A phenylalanine, set in a helical stretch between two loops, is the most distinctive residue of this site on an isochorismatase-like domain-containing protein. The binder is a 72-residue minibinder of two helices joined by a loop. All structures and binding changes described here are computed, not measured.

Target sequence: MTALLLIDIQEGLDDHPYYGGQRNNPNAEDKAAALLAHFRKKGLPVYHVQHSSNNPDSPLHPSKPGFAIKSLVRPEEGEPHYVKHENSAFVGTSLESDLKKAGINKLVICGLTTEHCVSTSTRMAANLGFTVSLAADATAAFAKKNGTTNYPAQMVHDIVLACLRDEFATVLETDKILATL

Starting binder sequence: DAAVARSAEEMERRYRRFFRADEELLELQERLERSGGGDPSLERQVKRARRREFREFLALQDAAERLLRAQR

Structure prediction before any mutation:
Amino acid sequence: MTALLLIDIQEGLDDHPYYGGQRNNPNAEDKAAALLAHFRKKGLPVYHVQHSSNNPDSPLHPSKPGFAIKSLVRPEEGEPHYVKHENSAFVGTSLESDLKKAGINKLVICGLTTEHCVSTSTRMAANLGFTVSLAADATAAFAKKNGTTNYPAQMVHDIVLACLRDEFATVLETDKILATL
Amino acid sequence: DAAVARSAEEMERRYRRFFRADEELLELQERLERSGGGDPSLERQVKRARRREFREFLALQDAAERLLRAQR
Repeated sequence: MTALLLIDIQEGLDDHPYYGGQRNNPNAEDKAAALLAHFRKKGLPVYHVQHSSNNPDSPLHPSKPGFAIKSLVRPEEGEPHYVKHENSAFVGTSLESDLKKAGINKLVICGLTTEHCVSTSTRMAANLGFTVSLAADATAAFAKKNGTTNYPAQMVHDIVLACLRDEFATVLETDKILATL
Repeated sequence: DAAVARSAEEMERRYRRFFRADEELLELQERLERSGGGDPSLERQVKRARRREFREFLALQDAAERLLRAQR
């Protein structure tokens, strides 16, 4: 059985300066909302993940309004949700156990960011035995610097997806996923 | 600003309640897993804890929205 996993689609990710200044895929949240609406319509299971930062300066610290999950993907009663403190959605949560008990062995992953929580959770899900489809246009990356070298968000996104493709996940666009489920 | 300060205090109170409810849920889930599953009393406790945690989650979401509005 296939489930949707939404990772860290929170108000605080709109603080672009905090996360690197420049982001790709401005419609990633809308694509995640489209996946959510489809899974709900089909009666397919949905799992929500919310990041809680231990850094009080982070927009995702639970004392900050950025901690809130965005309303366009607001969880409904009966849809499990998890608070995590690490990049992986599986660390310090009951997510793996709950998925296995529900008979779920396939995941569609979307959310933020491509290079951190999405990548880490995708890699870990594959290592735990789940078959992963990653919705490439329903995730987004931020620009990075390494010394004097700048990496635009789209480059970061593309490289991370290249590392995940066919090793940890099938990488697809949202429309292809919607057509097959 | 008194409205911002009031909303920030409520936000802080709500996140502590939510975090406590989430910790209680995780503890019960771990106990159920260690028991091998299928303990009806423990399963009922997990179900109640999930409902409590979800109610606190909604309250936290509402408090965050109020604080965002107050800051505008």

In the starting model, the binder's F18 and L60 rest against that phenylalanine, target F67. Helix 1 also meets target residues P62 to K64, while helix 2 runs past the target's P65, I69, R74, P75 and H81. Each trial mutates the working design, the best binder up to that point.

## Trial 1: R50V, F54M, L60V

Consider R50V, F54M and L60V, all in helix 2. Relative to the starting design, predicted affinity is lowered, and the mutations are dropped. Originally R50 forms a salt bridge with target D98, F54 lies on target P75, E76 and E77, and L60 touches target F67. Losing the charge and trimming the packing could both hurt, but the variant has no reliable pose to confirm this.

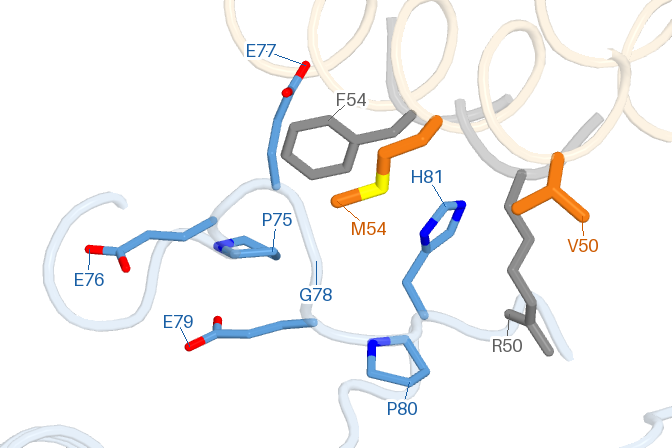
F54M and R50V near target P75, E76 and E77, with old side chains gray, new ones orange and target residues blue. In every panel, a dashed line is a polar contact in that particular model; the text follows the consensus of the predictions, so the two can differ.

## Trial 2: E33Q, Q61I, A64M

In this binder, E33Q, Q61I and A64M reduce predicted binding and are not kept. Beforehand, E33 in helix 1 hydrogen-bonds to target S97. In helix 2, Q61 bonds to the backbone of target I69 and A64 sits against target P65. An isoleucine side chain cannot hydrogen-bond, a possible cause, though the variant's placement is uncertain.

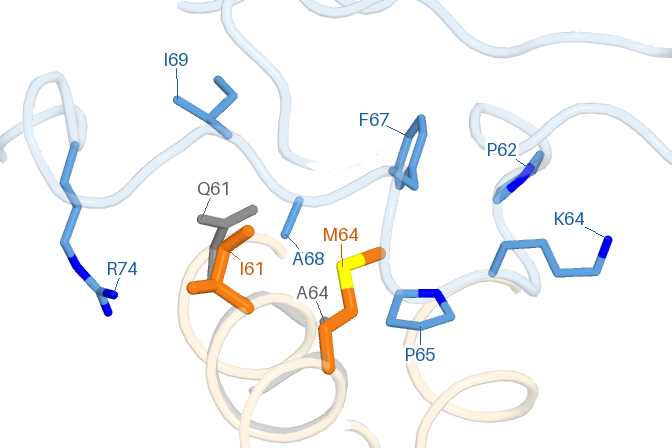
Q61I and A64M, laid onto the earlier design's pose, near target P65, A68 and I69.

## Trial 3: Y15E, Q61Y

Once Y15E and Q61Y are introduced, the modelled interaction weakens, so the starting design stands. Glutamate puts a charge where the Y15 ring in helix 1 covers target P62 and S63, and tyrosine adds bulk where Q61 meets target A68 and I69. Either may fit poorly, but the new contacts cannot be modelled with confidence.

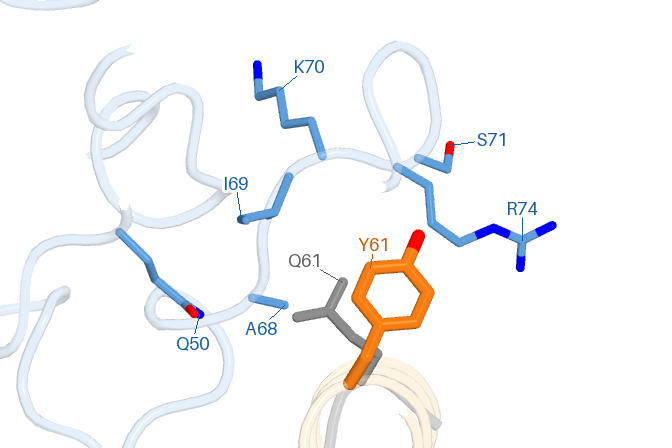
Q61Y near target A68, I69 and R74.

## Trial 4: E53D, F57W

The helix 2 pair E53D and F57W strengthens the predicted interaction and enters the working design. W57 keeps the phenylalanine's packing on target I69, P75 and H81, and adds packing and a hydrogen bond with target Q50, to which binder Q61 now also bonds. The shorter D53 loses the hydrogen bond to target H81, and binder F54 leaves target P75. The larger indole ring, with its NH donor, is the likelier source of the gain.

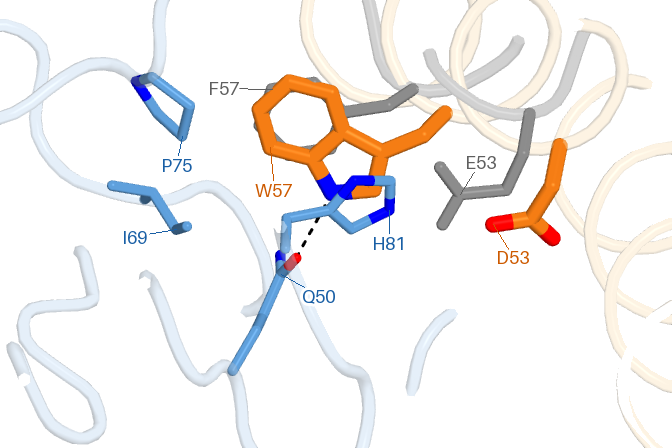
F57W and E53D with target Q50, I69, P75 and H81.

## Trial 5: M11L, W57F

With M11L and W57F, the binder is predicted to bind about as well as before, and the working design stays. F57 gives up target Q50, while L11 in helix 1 adds target P65 to the methionine's contacts with S63 and K64. Binder F19 also gains target F67 and V83, and binder F54 regains P75. These additions may offset the lost hydrogen bond.

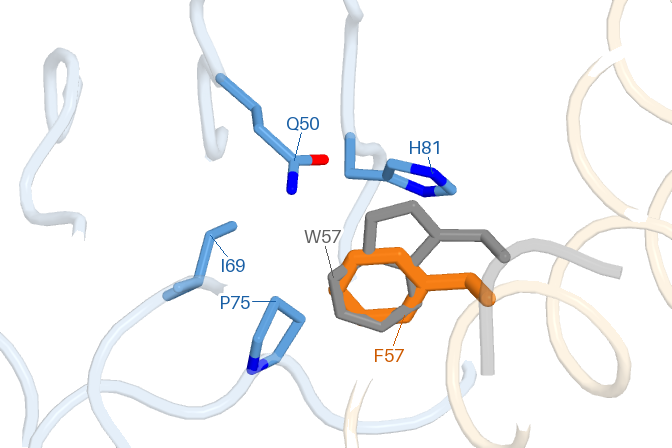
W57F with target Q50, I69, P75 and H81.

## Trial 6: G38T, D53F, L58V

Consider G38T, D53F and L58V. Predicted affinity is raised greatly, and all three carry forward. Where D53 only grazes target H81, F53 packs against both H81 and V83 on a target strand. Loop position 38 has no lasting contact before or after, and position 58 still just brushes target R74. Covering the histidine and valine with an aromatic ring probably drives the gain, even though binder Q61 loses its bond to target Q50.

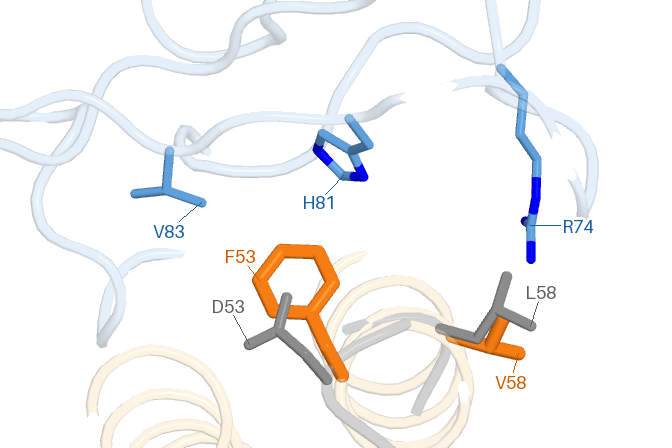
D53F and L58V with target R74, H81 and V83.

## Trial 7: Y15L, A64G

Together, Y15L and A64G sharply reduce predicted binding and are discarded. Y15 now spans target H61, P62 and S63, whereas leucine misses H61. G64 loses target P65, and glycine may also loosen helix 2. Further off, binder M11, E65 and L67 lose their contacts with target K64, R74 and P65, respectively.

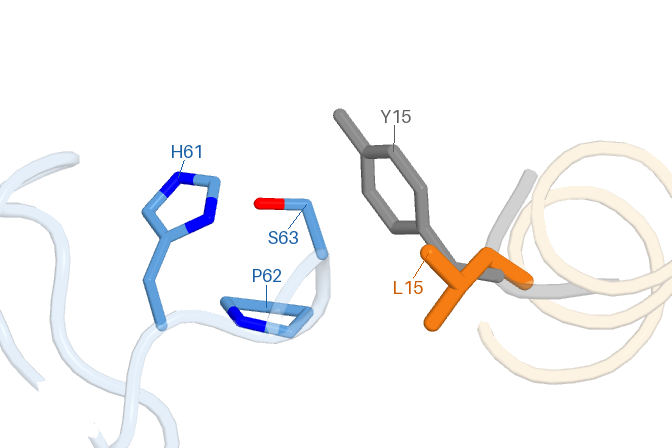
Y15L with target H61, P62 and S63.

## Trial 8: L26V, W57F

Once L26V and W57F are introduced, the computed interaction weakens, and neither is retained. L26 in helix 1 has only a glancing contact with target G92 to lose. F57 forfeits the tryptophan's hydrogen bond to target Q50 and its packing against target R74, which suggests that the smaller ring is the main cost.

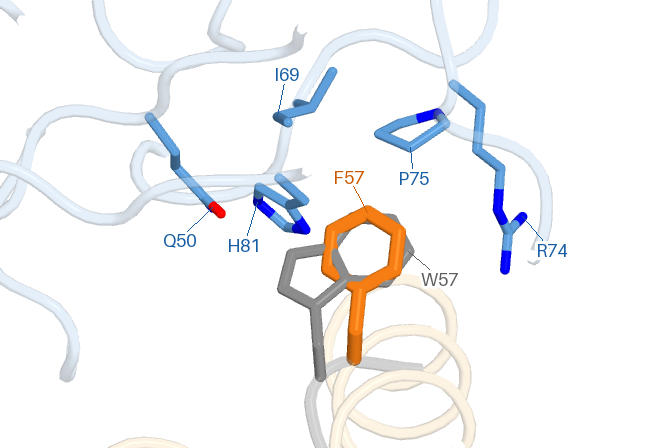
W57F with target Q50, I69, R74, P75 and H81.

## Trial 9: T38G, Q61N

The effect of T38G with Q61N is a weaker predicted interaction, so the working design is unchanged. Position 38 stays clear of the target, and N61 preserves both the packing on target A68 and the bond to the I69 backbone. The mutated residues' contacts thus do not explain the result, although binder E65 loses its salt bridge with target R74.

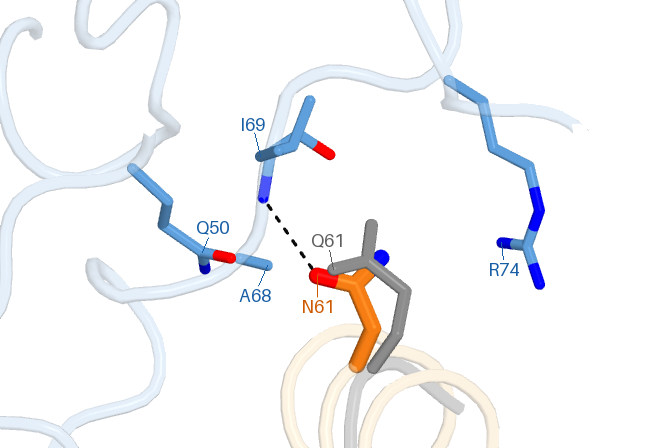
Q61N with target Q50, A68, I69 and R74.

## Trial 10: M11F, Q61N

M11F and Q61N are predicted to make the binder bind far worse, and both are dropped. In the working design, the flexible M11 lies along target S63, K64 and P65, and Q61 reaches the backbone of target I69. A rigid ring and a shorter amide may suit these spots poorly, but no dependable pose emerges.

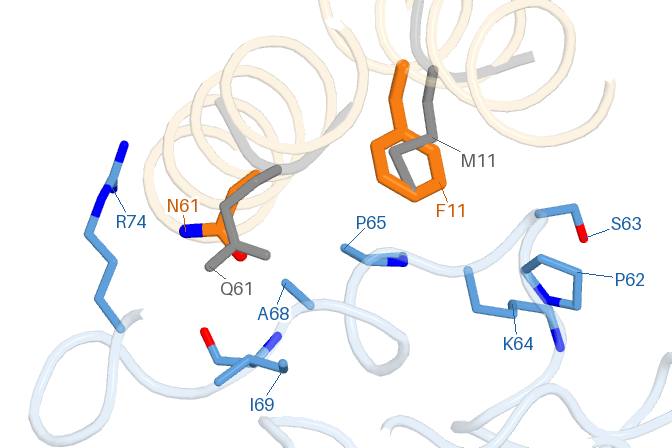
M11F and Q61N near target S63, K64, P65, A68 and I69.

## Trial 11: M11F, Y15L, E65L

Consider M11F, Y15L and E65L. Expected affinity is lowered greatly, and none is kept. F11 loses target P65 and L15 loses target H61. In helix 2, L65 trades the salt bridge with target R74 for packing against target E11. With a contact lost at each position, no single cause stands out.

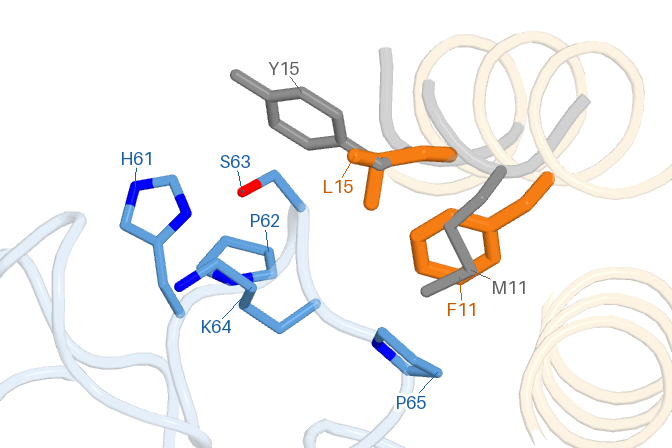
M11F and Y15L with target residues H61 to P65.

## Trial 12: Y15L, S35A

In this binder, Y15L and S35A strongly reduce modelled binding and are rejected. Position 35 in helix 1 has no stable target contact as either residue. L15 again falls short of target H61, while binder F54 gains target P75. The missing tyrosine ring is the likelier cause, although an indirect effect of S35A remains possible.

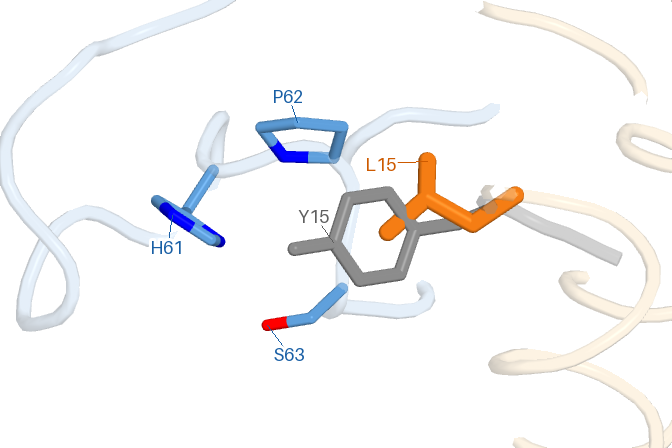
Y15L beside target H61, P62 and S63.

## Trial 13: Y15L, L60Y

Once Y15L and L60Y are introduced, the predicted interaction strengthens, and both join the working design. L15 keeps target P62 but exchanges H61 and S63 for F67, which Y60 also contacts, as L60 does before it. Binder M11 and A64 lose target S63 and P65, respectively. Since the earlier Y15L variants all fare badly, the larger ring at position 60 may be what lets leucine work, with the two packing around target F67 together.

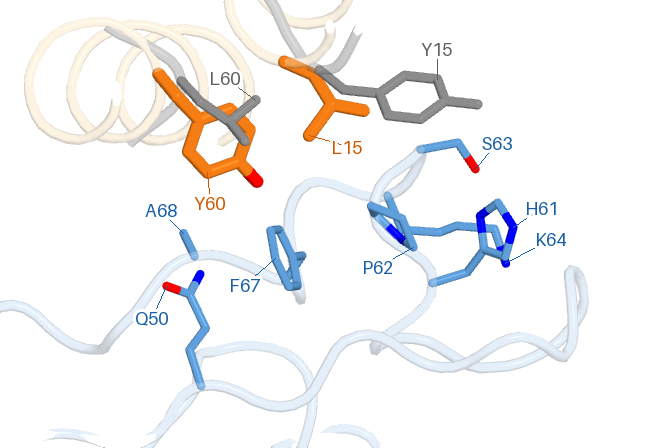
Y15L and L60Y with target H61, P62, S63 and F67.

## Trial 14: K47E, E65L

The combination of K47E and E65L leaves the predicted interaction about the same and is not adopted. Position 47 in helix 2 makes no persistent contact with either charge. L65 again swaps the salt bridge to target R74 for packing on target E11. Elsewhere, binder L15 loses target F67, while contacts form with target S63, P65 and T93. This salt bridge appears dispensable here.

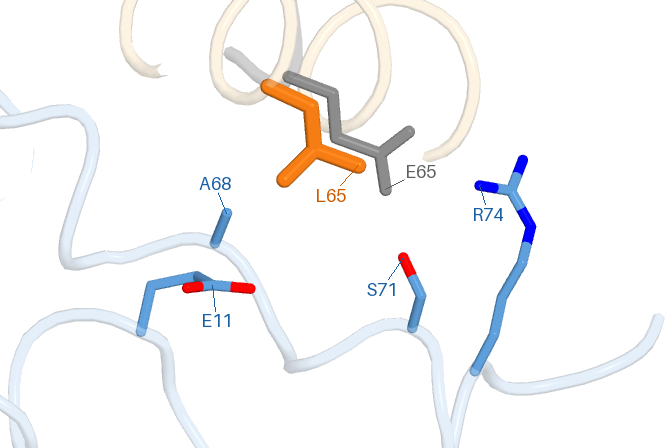
E65L with target E11, A68, S71 and R74.

## Trial 15: L15I, D22V, G37E

L15I, D22V and G37E make predicted binding far worse, so the working design holds. I15 keeps target P62 and F67, but V22 in helix 1 nearly loses the aspartate's contact with target V83. In the loop, E37 replaces a backbone hydrogen bond to target K101 with a salt bridge. These modest changes hardly explain the drop. Two β-branched residues may destabilize helix 1, or the loop may need glycine's flexibility.

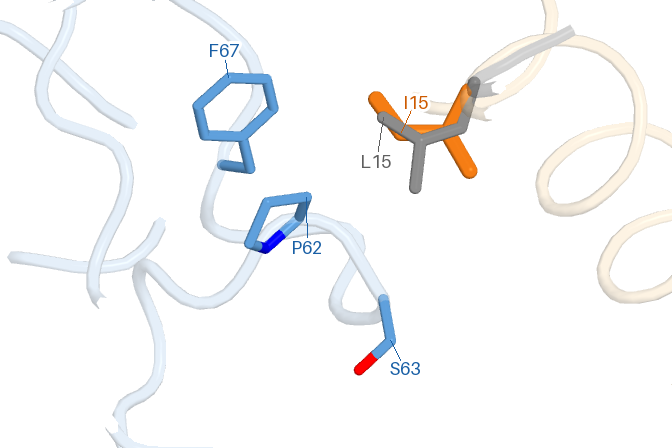
L15I with target P62, S63 and F67.

## Trial 16: M11F, F18W

Consider M11F and F18W, both in helix 1. Computed affinity falls steeply, and neither carries forward. F11 adds target S63, and W18 keeps target F67 and V83. Binder Y60 and A64 gain contacts too, but L15 and F19 both leave target F67, and binder Q29 loses its hydrogen bond to target S94. The bulkier rings may displace their neighbours along the helix.

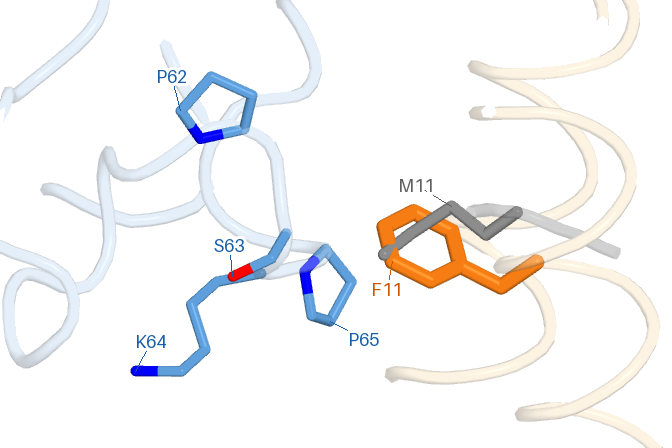
M11F with target P62, S63, K64 and P65.

## Trial 17: M11F, Q61N, Q71R

Together, M11F, Q61N and Q71R greatly reduce predicted binding and are set aside. F11 again adds target S63, and position 71, at the end of helix 2, only skims target P65 either way. N61 loses the backbone bond to target I69 and most of its contact with A68 and I69, suggesting that the shorter amide holds this spot less reliably.

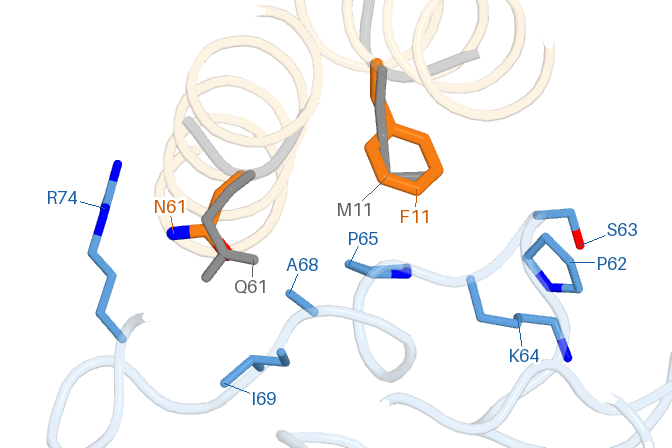
M11F and Q61N with target S63, K64, P65, A68, I69 and R74.

## The final design

The best design comes from trial 13 and is predicted to bind far better than the start, with a confidently modelled interface. It carries Y15L, G38T, E53F, F57W, L58V and L60Y.

Final binder sequence: DAAVARSAEEMERRLRRFFRADEELLELQERLERSGGTDPSLERQVKRARRRFFREWVAYQDAAERLLRAQR

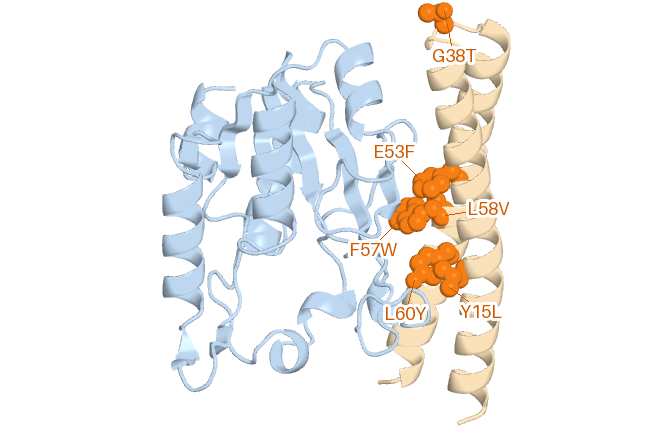
The final complex, with the target pale blue, the binder pale orange and side chains that differ from the start as orange spheres.

## What this target wants

The predictions favor aromatic side chains on helix 2: phenylalanine at 53 over target H81 and V83, and tryptophan at 57, packing on target I69, R74, P75 and H81 while hydrogen-bonding to Q50. They also favor surrounding target F67 with the binder's L15, F18, F19 and Y60. Leucine at 15 fares well only alongside Y60, and tyrosine is otherwise preferred there.

Around this core, the favored binder has methionine, or perhaps leucine, at 11 against target K64 and P65, and glutamine at 61 reaching the backbone of target I69. It retains polar links from Q29, E33, G37, R50 and D62 to target S94, S97, K101, D98 and R74, respectively, while its E65 seems replaceable.

Because every mutation is tested in company, individual preferences remain inferences. The predictions most consistently disfavor phenylalanine at binder position 11 and each replacement tried for Q61. On thinner evidence, they also disfavor tryptophan at 18, glycine at 64 and β-branched residues at 15 and 22.